# Designing a minibinder against a YhcH/YjgK/YiaL family protein

Charged and polar side chains are well solvated in water, so a binder that covers them has to replace the interactions they give up. This site on a YhcH/YjgK/YiaL family protein from Lactobacillaceae posed that problem across strands, loops and helices, where acidic and basic groups lay interspersed with nonpolar ones.

Target sequence: MFISNKSDSTATFLSNIPALKPVFDFLKNTDLSSLELGKHDISAGIFANVQEYDTKEEKLGRWESHKKYIDFQYIISGQERIKTTSNSKLTLKDDELDKKDALYYEKYQGSTSLIELHQDDFGVFLPEDAHEACLNLDSVSHVKKAVIKIPYSLLF

Starting minibinder, 76 residues: VSDRIAIPRKLGEKLEGSRFTAAELIAIIRRELGDDQDPQYIEHLAQNIEAVKAAHGDRFRVRRGDDPRTYFIEAA

Backbone model:
Amino acid sequence: MFISNKSDSTATFLSNIPALKPVFDFLKNTDLSSLELGKHDISAGIFANVQEYDTKEEKLGRWESHKKYIDFQYIISGQERIKTTSNSKLTLKDDELDKKDALYYEKYQGSTSLIELHQDDFGVFLPEDAHEACLNLDSVSHVKKAVIKIPYSLLF
Amino acid sequence: VSDRIAIPRKLGEKLEGSRFTAAELIAIIRRELGDDQDPQYIEHLAQNIEAVKAAHGDRFRVRRGDDPRTYFIEAA
């Protein structure tokens, strides 16, 4: 798991990985504020899902992870909280891998990492990095987000 | 809290000019966006529609925004 800002050293480190360079080129060369909602193809099976929503209370959240794709979640505007822990700590509830590339988990009350993402912050979630996203920080926030899907096979 | 819900242009163009209930919109969103978008986002849109229904009633429209590429679900 990586948590960074577009201007920080972790982002520079990640941008030097050949398979991730198209992601950072897309983010650099695109007017993100005017980027249309929906799917945008990037290259090599990498694509962005551009989304806009109001955040929600944690009780409405859902734990998920992915196997085929790595999630690169970039906040274009607004802010949200993401809870994360190793999927080895969670109990599987629903297996939707074949249709949705998603595993859904039972609610978890044990130890988690709490992540705050603000504008131009991003999180990179590998298959073991289960997350509960789109949560309020202090109050409801209106969020525009790019969820960039990177084929796991490009890196591993 | 937003009183309108942004949706992709492809969907907005199909729905502009009609009236809907929350249930109709949610079914359309699941059908039309289910192949391209994350399931969590689709359920999040459904939750946002239910919140608007609770505040403003069960009658919705889709309108184009000031930016002609943008479309919104709002109370009718």

All structures and binding effects described here were computed, and however plausible, none was measured. Each design was made from the current lead, the best design up to that point, and compared with it.

## Binder loops facing target Leu37 and Glu52

Mutating binder proline 8 to leucine made predicted binding far weaker. In the starting design, this loop proline rested against target Leu37. The variant could not be placed reliably on the target, so its contacts were unknown. Proline restricts the backbone, and it may have held the loop in a shape that leucine could not maintain.

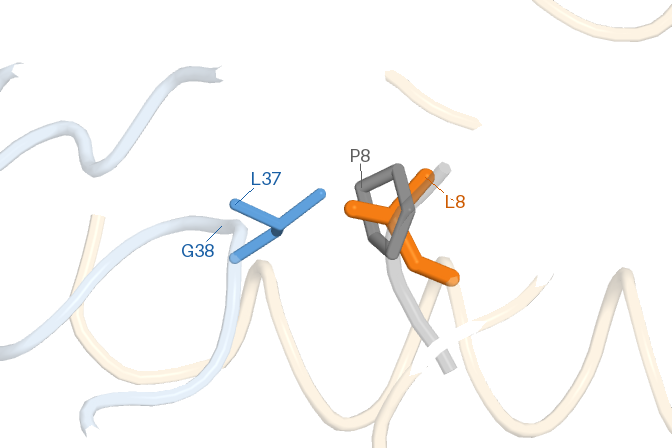
Proline 8 to leucine, overlaid on the earlier pose, with the old side chain in gray, the new one in orange and target Leu37 and Gly38 in blue. Here and below, any dashes link polar atoms that lie close in one sampled model; the description keeps to bonds found in a majority of the models.

With threonine 70 changed to arginine, the design ranked higher and became the current lead. The threonine, in another binder loop, had made no lasting contact with the target. Arginine formed a salt bridge with Glu52 on a target strand, probably because it supplied both the reach and the complementary charge.

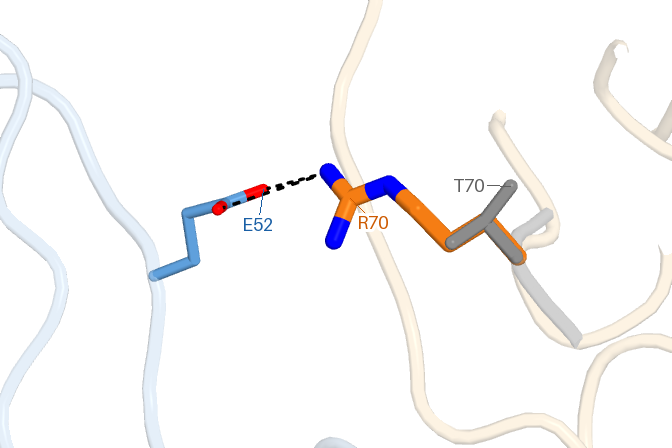
Threonine 70 to arginine, with target Glu52.

## Binder helices and loops along the charged surface

Aspartate 36 to glutamate, together with glutamate 43 to isoleucine, left predicted affinity about the same. In binder helix 2, Asp36 had made a salt bridge with target Lys39 and a backbone hydrogen bond to target Asn49, whereas glutamate only grazed both. In helix 3, Ile43 settled against target Arg62, while binder Gln37 gained contact with target Gly38 and binder Gln47 hydrogen-bonded to target Lys56. Gains and losses may have cancelled, and neither mutation was kept.

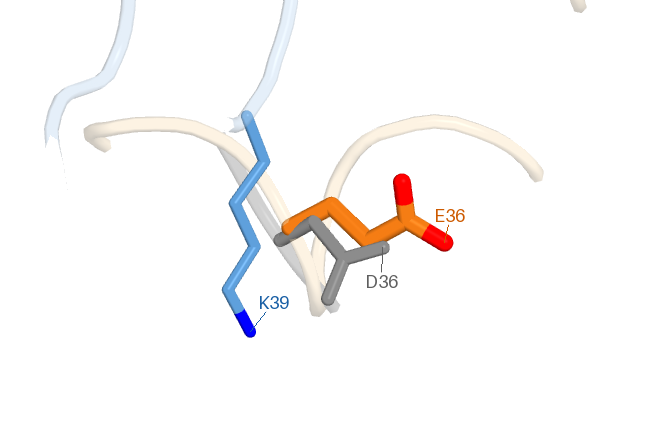
Aspartate 36 to glutamate, with target Lys39.

Combining arginine 9 to glutamate with proline 39 to alanine was predicted to destabilize the complex. Arg9, in binder helix 1, had paired with target Glu36, and its replacement put two negative charges close together, although binder Arg69 picked up a salt bridge there. At position 39 in helix 3, alanine kept the proline's contact with target Tyr104 but lost target Lys100. Either mutation could have been responsible.

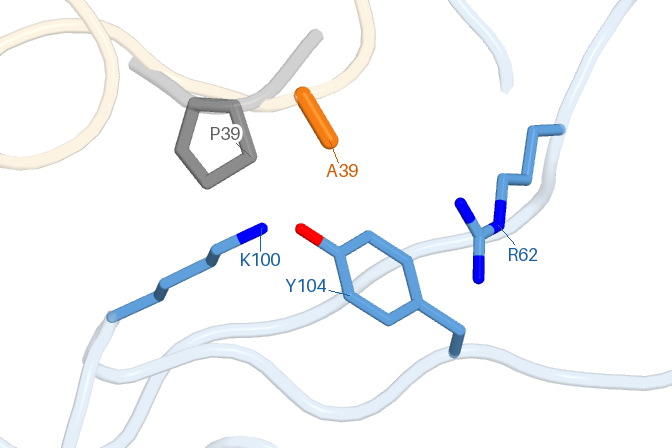
Proline 39 to alanine, with target Arg62, Lys100 and Tyr104.

A design carrying isoleucine 7 to valine and arginine 70 to leucine ranked lower. Both residues at loop position 7 only brushed target Leu37, but Leu70 gave up the salt bridge to target Glu52 and found no steady partner. That loss seemed the likelier cause, and a new contact between binder Arg69 and target Ser34 evidently did not compensate.

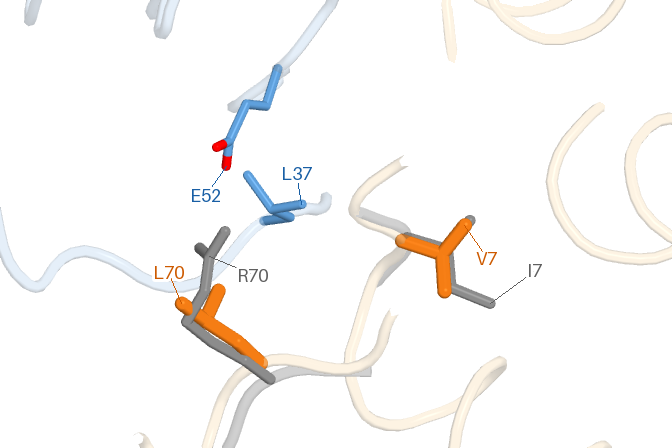
Arginine 70 to leucine and isoleucine 7 to valine, with target Leu37 and Glu52.

Glutamine 40 to aspartate plus arginine 70 to glutamate gave lower predicted affinity. Asp40, in binder helix 3, still lay against target Glu64 but now carried the same charge, and Glu70 lost the pairing with target Glu52. Binder Gln47 gained a hydrogen bond to the backbone of target Leu60. Both mutations brought acids to acidic parts of the target, a plausible penalty that could not be divided between them.

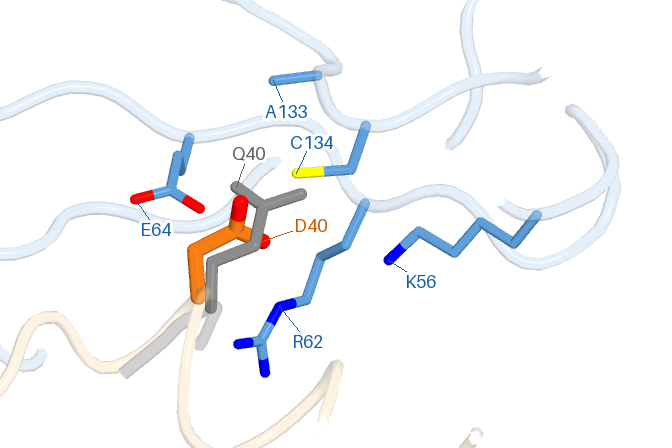
Glutamine 40 to aspartate, with target Lys56, Arg62, Glu64, Ala133 and Cys134.

When glutamine 40 alone was mutated to isoleucine, predicted binding was essentially unchanged. Isoleucine touched target Arg62 and Tyr104 as well as Glu64. Binder Gln37 and His44 gained hydrogen bonds to target Gln51 and the Asp54 backbone, respectively, while His44 lost contact with target Cys134. The wider contact brought no evident benefit, and Gln40 stayed.

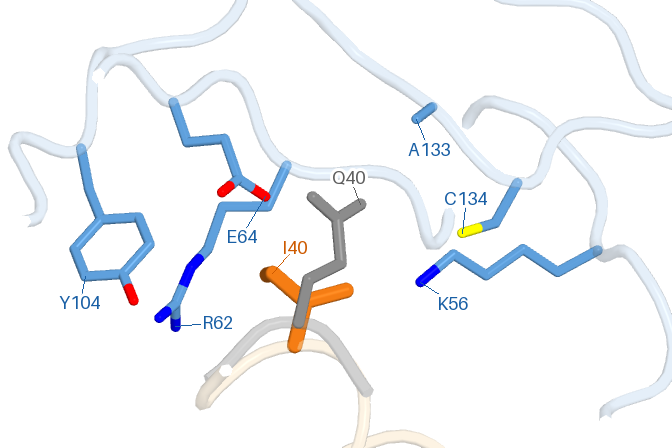
Glutamine 40 to isoleucine, with target residues including Arg62, Glu64 and Tyr104.

## The binder's N-terminal segment

Serine 2 to alanine with alanine 6 to glutamate ranked far lower. In the current lead, Ser2 hydrogen-bonded to target Asp54 through both backbone and side chain, and Ala6 sat against target Glu52. No dependable model of the new complex emerged. Removing the hydroxyl and placing an acid beside target Glu52 were both possible causes.

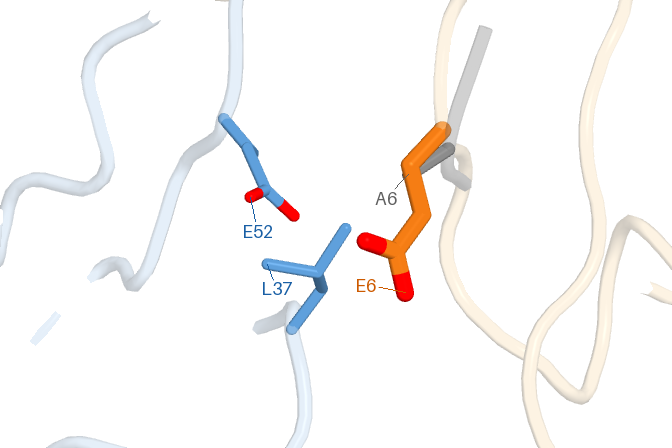
Alanine 6 to glutamate, with target Leu37 and Glu52.

Pairing isoleucine 7 to valine with arginine 9 to methionine made predicted binding weaker. Position 7 again stayed at the fringe of target Leu37. Methionine, long but uncharged, lost the salt bridge to target Glu36 and hardly reached it. This suggested that the charge of Arg9 mattered, although the valine was never tested alone.

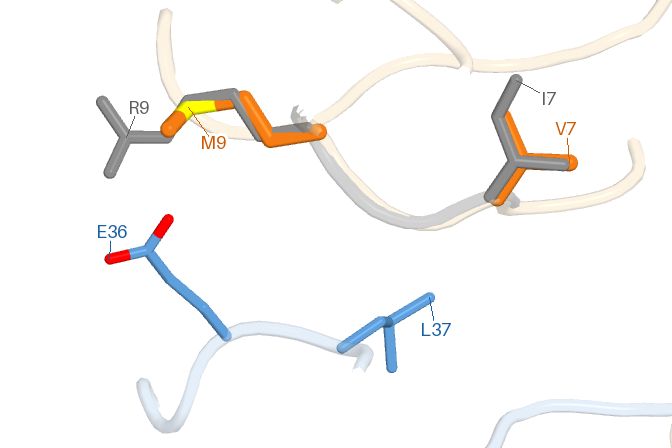
Arginine 9 to methionine and isoleucine 7 to valine, with target Glu36 and Leu37.

## Binder helices 2 and 3 and the surrounding loops

Aspartate 36 to asparagine ranked level with the current lead and was not carried forward. The neutral amide lost the salt bridge to target Lys39, and the backbone hydrogen bond to target Asn49 also went. Binder Gln37 slipped off Asn49, while binder Gln47 hydrogen-bonded to the backbone of target Leu60. As with glutamate at position 36, the salt bridge appeared dispensable.

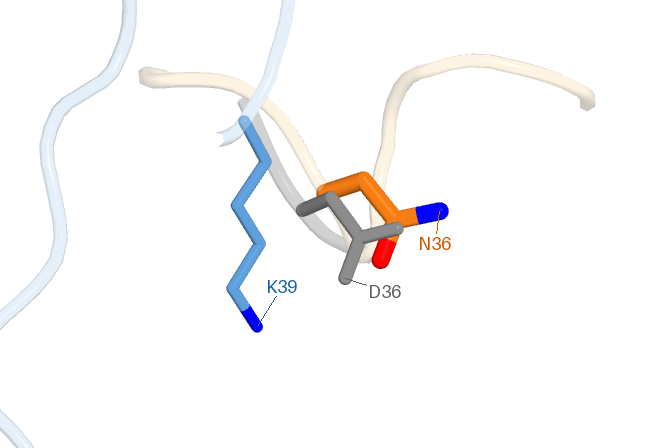
Aspartate 36 to asparagine, with target Lys39.

Changing glutamate 43 to arginine and glutamine 47 to glutamate had no clear effect on predicted affinity. These helix 3 residues formed new salt bridges, Arg43 with target Glu64 and Glu47 with target Lys56. However, Arg43 also approached target Lys56 and Arg62, so repulsion may have offset the attraction. Neither mutation was retained.

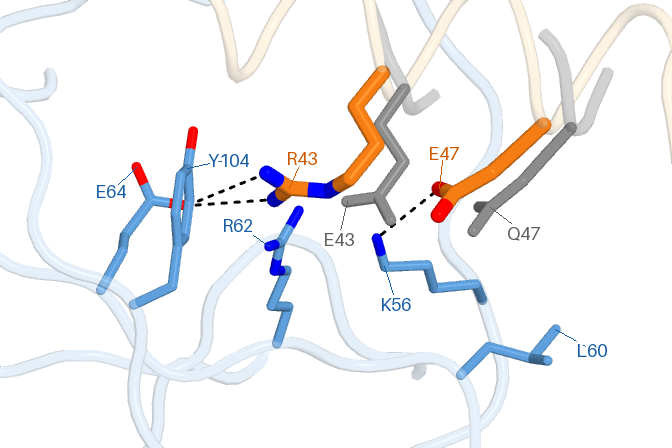
Glutamate 43 to arginine and glutamine 47 to glutamate, with target Lys56, Leu60, Arg62, Glu64 and Tyr104.

Glutamine 37 to glutamate and arginine 69 to tyrosine, both in binder loops, were together predicted to destabilize the complex. Gln37 had leaned on target Asn49, whereas Glu37 only skimmed that area, and binder Asp36 lost its backbone hydrogen bond to Asn49. Tyr69 preserved the contact with target Glu36. The contacts therefore pointed toward position 37, without proving it responsible.

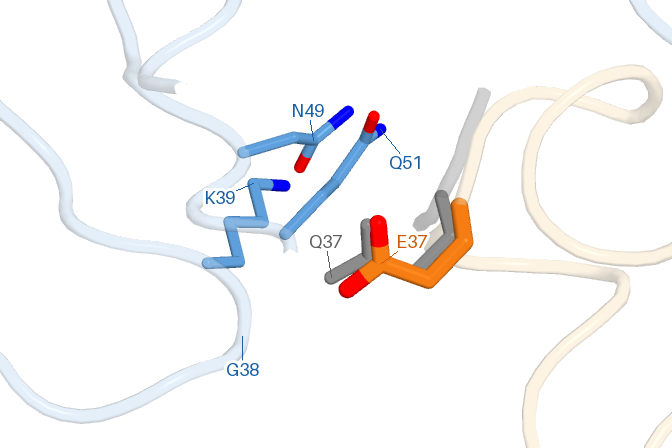
Glutamine 37 to glutamate, with target Gly38, Lys39, Asn49 and Gln51.

With alanine 6 to arginine and aspartate 38 to glutamate, predicted affinity was far lower. Arg6 formed a salt bridge with target Glu52 but came near target Lys144, while binder Arg70 lost its own bridge to Glu52 and binder Arg69 left target Glu36. In the loop before helix 3, Glu38 kept the bridge to target Lys149 and touched target Val147, yet approached the target's acidic Glu64 and Asp71. Competition for Glu52 and repulsion at either position may all have contributed.

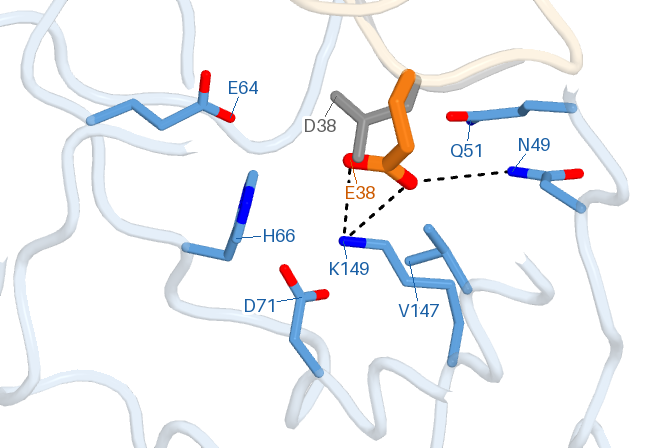
Aspartate 38 to glutamate, with target residues including Glu64, Asp71, Val147 and Lys149.

## Around target Glu52 and Asp54

Asparagine 48 to arginine made little difference to the ranking and was not kept. In the current lead, this helix 3 residue made only marginal contact with target Tyr53 and Asp54, and arginine remained marginal at Asp54. Binder Ser2 lost its side-chain hydrogen bond to Asp54, hinting that this bond alone was not essential.

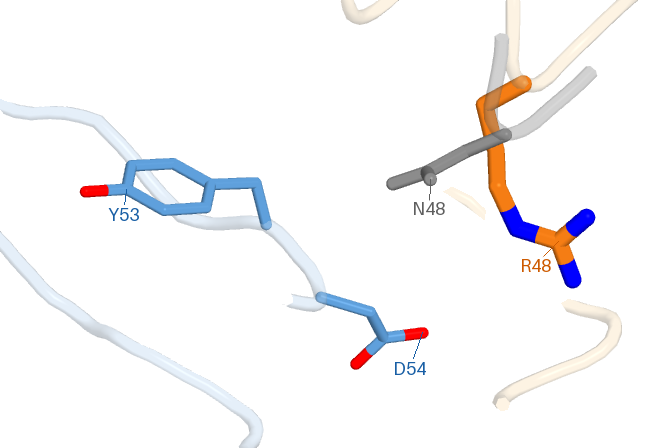
Asparagine 48 to arginine, with target Tyr53 and Asp54.

After serine 2 to lysine and alanine 6 to lysine, predicted binding was far weaker. The small original residues had fitted against target Asp54 and Glu52, and the variant had no trustworthy bound arrangement. Lysine complements those acids in charge, so its bulk may have been the difficulty at one or both positions.

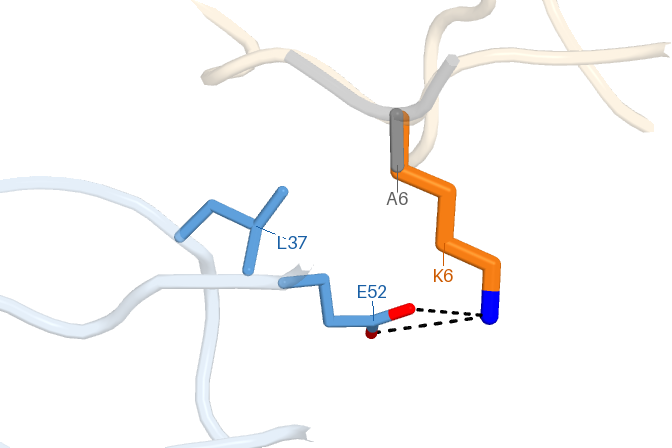
Alanine 6 to lysine, with target Leu37 and Glu52.

## The target-facing side of binder helix 3

Proline 39 to aspartate, made alongside valine 52 to leucine, was predicted to stabilize the complex, and both mutations entered the current lead. Asp39 kept the proline's packing against target Lys100 and Tyr104, adding salt bridges to target Arg62 and Lys100 and a hydrogen bond to Tyr104. Binder Gln37 also hydrogen-bonded to target Gln51, and binder His44 engaged target Asp54. Binder position 52 had no persistent target contact before or after. A carboxylate in a basic patch was thus the likelier explanation, though leucine might have helped the helix itself.

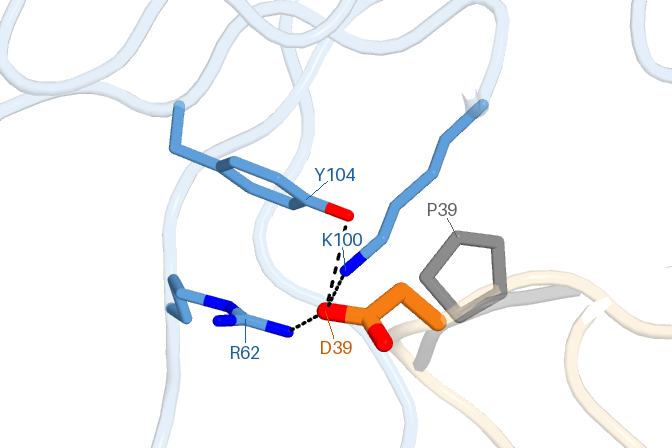
Proline 39 to aspartate, with target Arg62, Lys100 and Tyr104.

Histidine 44 to glutamine made predicted binding far stronger, and this design became the current lead. Like histidine, glutamine nestled against target Tyr53, Lys56 and Cys134 and hydrogen-bonded to target Lys56 and the Asp54 backbone. It no longer packed against target Asp54 or Thr55. These contacts did not explain so large a gain, although the slimmer, more flexible amide may have made the same bonds with less strain.

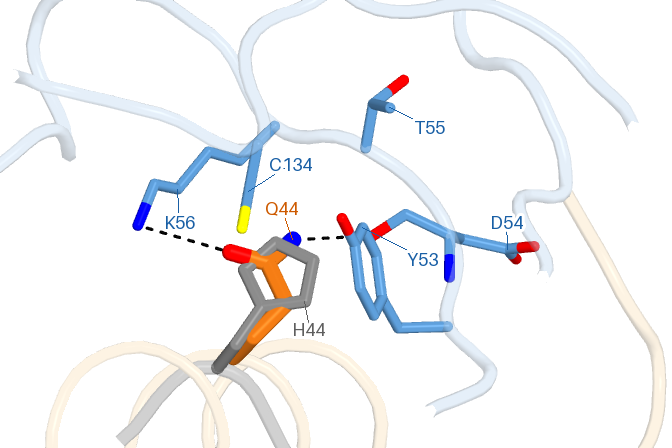
Histidine 44 to glutamine, with target Tyr53, Asp54, Thr55, Lys56 and Cys134.

## The N-terminal loop at target Glu52 and Val140

Alanine 6 to serine left predicted affinity much as it was. Serine stayed against target Glu52 and added a hydrogen bond to it, which perhaps only repaid the cost of displacing water. Alanine was retained.

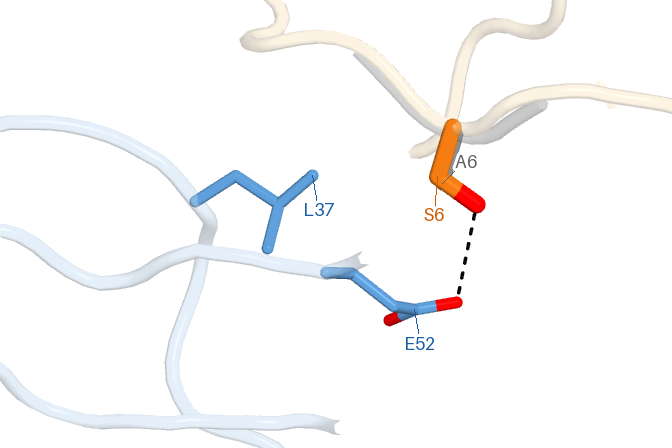
Alanine 6 to serine, with target Leu37 and Glu52.

The design with valine 1 to isoleucine ranked about the same as the current lead and did not replace it. Either side chain lay against target Val140, so the extra carbon appeared to add little.

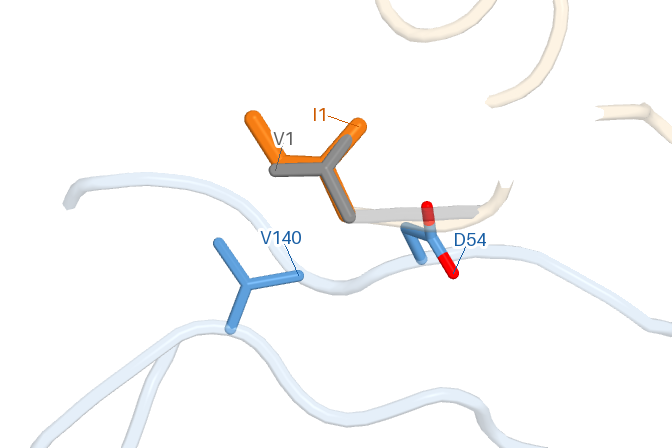
Valine 1 to isoleucine, with target Asp54 and Val140.

## The interface as a whole

The best design carried threonine 70 to arginine, proline 39 to aspartate, valine 52 to leucine and histidine 44 to glutamine. It ranked far higher than the starting design, and its interface was predicted with confidence.

Final sequence: VSDRIAIPRKLGEKLEGSRFTAAELIAIIRRELGDDQDDQYIEQLAQNIEALKAAHGDRFRVRRGDDPRRYFIEAA

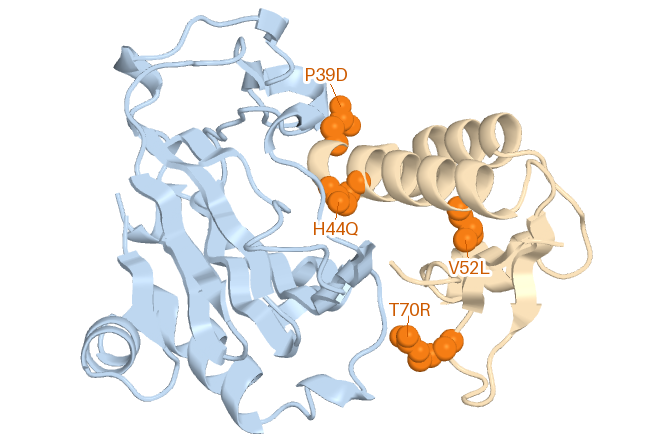
The final complex, with the target in pale blue, the binder in pale orange and side chains that differ from the start as orange spheres.

In binder helix 3, the predictions favored glutamine at position 44, hydrogen-bonding to target Lys56 and the Asp54 backbone. They also favored aspartate at 39, facing target Arg62, Lys100 and Tyr104, though it was tested only with binder Leu52. Toward the target's acids they favored arginine, at 70 for Glu52 and probably at 9 for Glu36. The N-terminal loop fared best with proline at 8 against target Leu37 and small residues at 2 and 6. Neutral glutamine appeared to suit position 37 beside target Asn49 and Gln51, while the mutations tried at binder positions 1, 36, 43, 47 and 48 made little difference.

The predictions disfavored leucine at position 8 and, on the less direct evidence of paired mutations, long charged side chains at 2 and 6, loss of Arg9 or Arg70, and acids brought close to target Glu36, Glu64 or Asp71. On this mixed surface, they tended to favor a new salt bridge when it neither approached a like charge nor displaced an existing partner.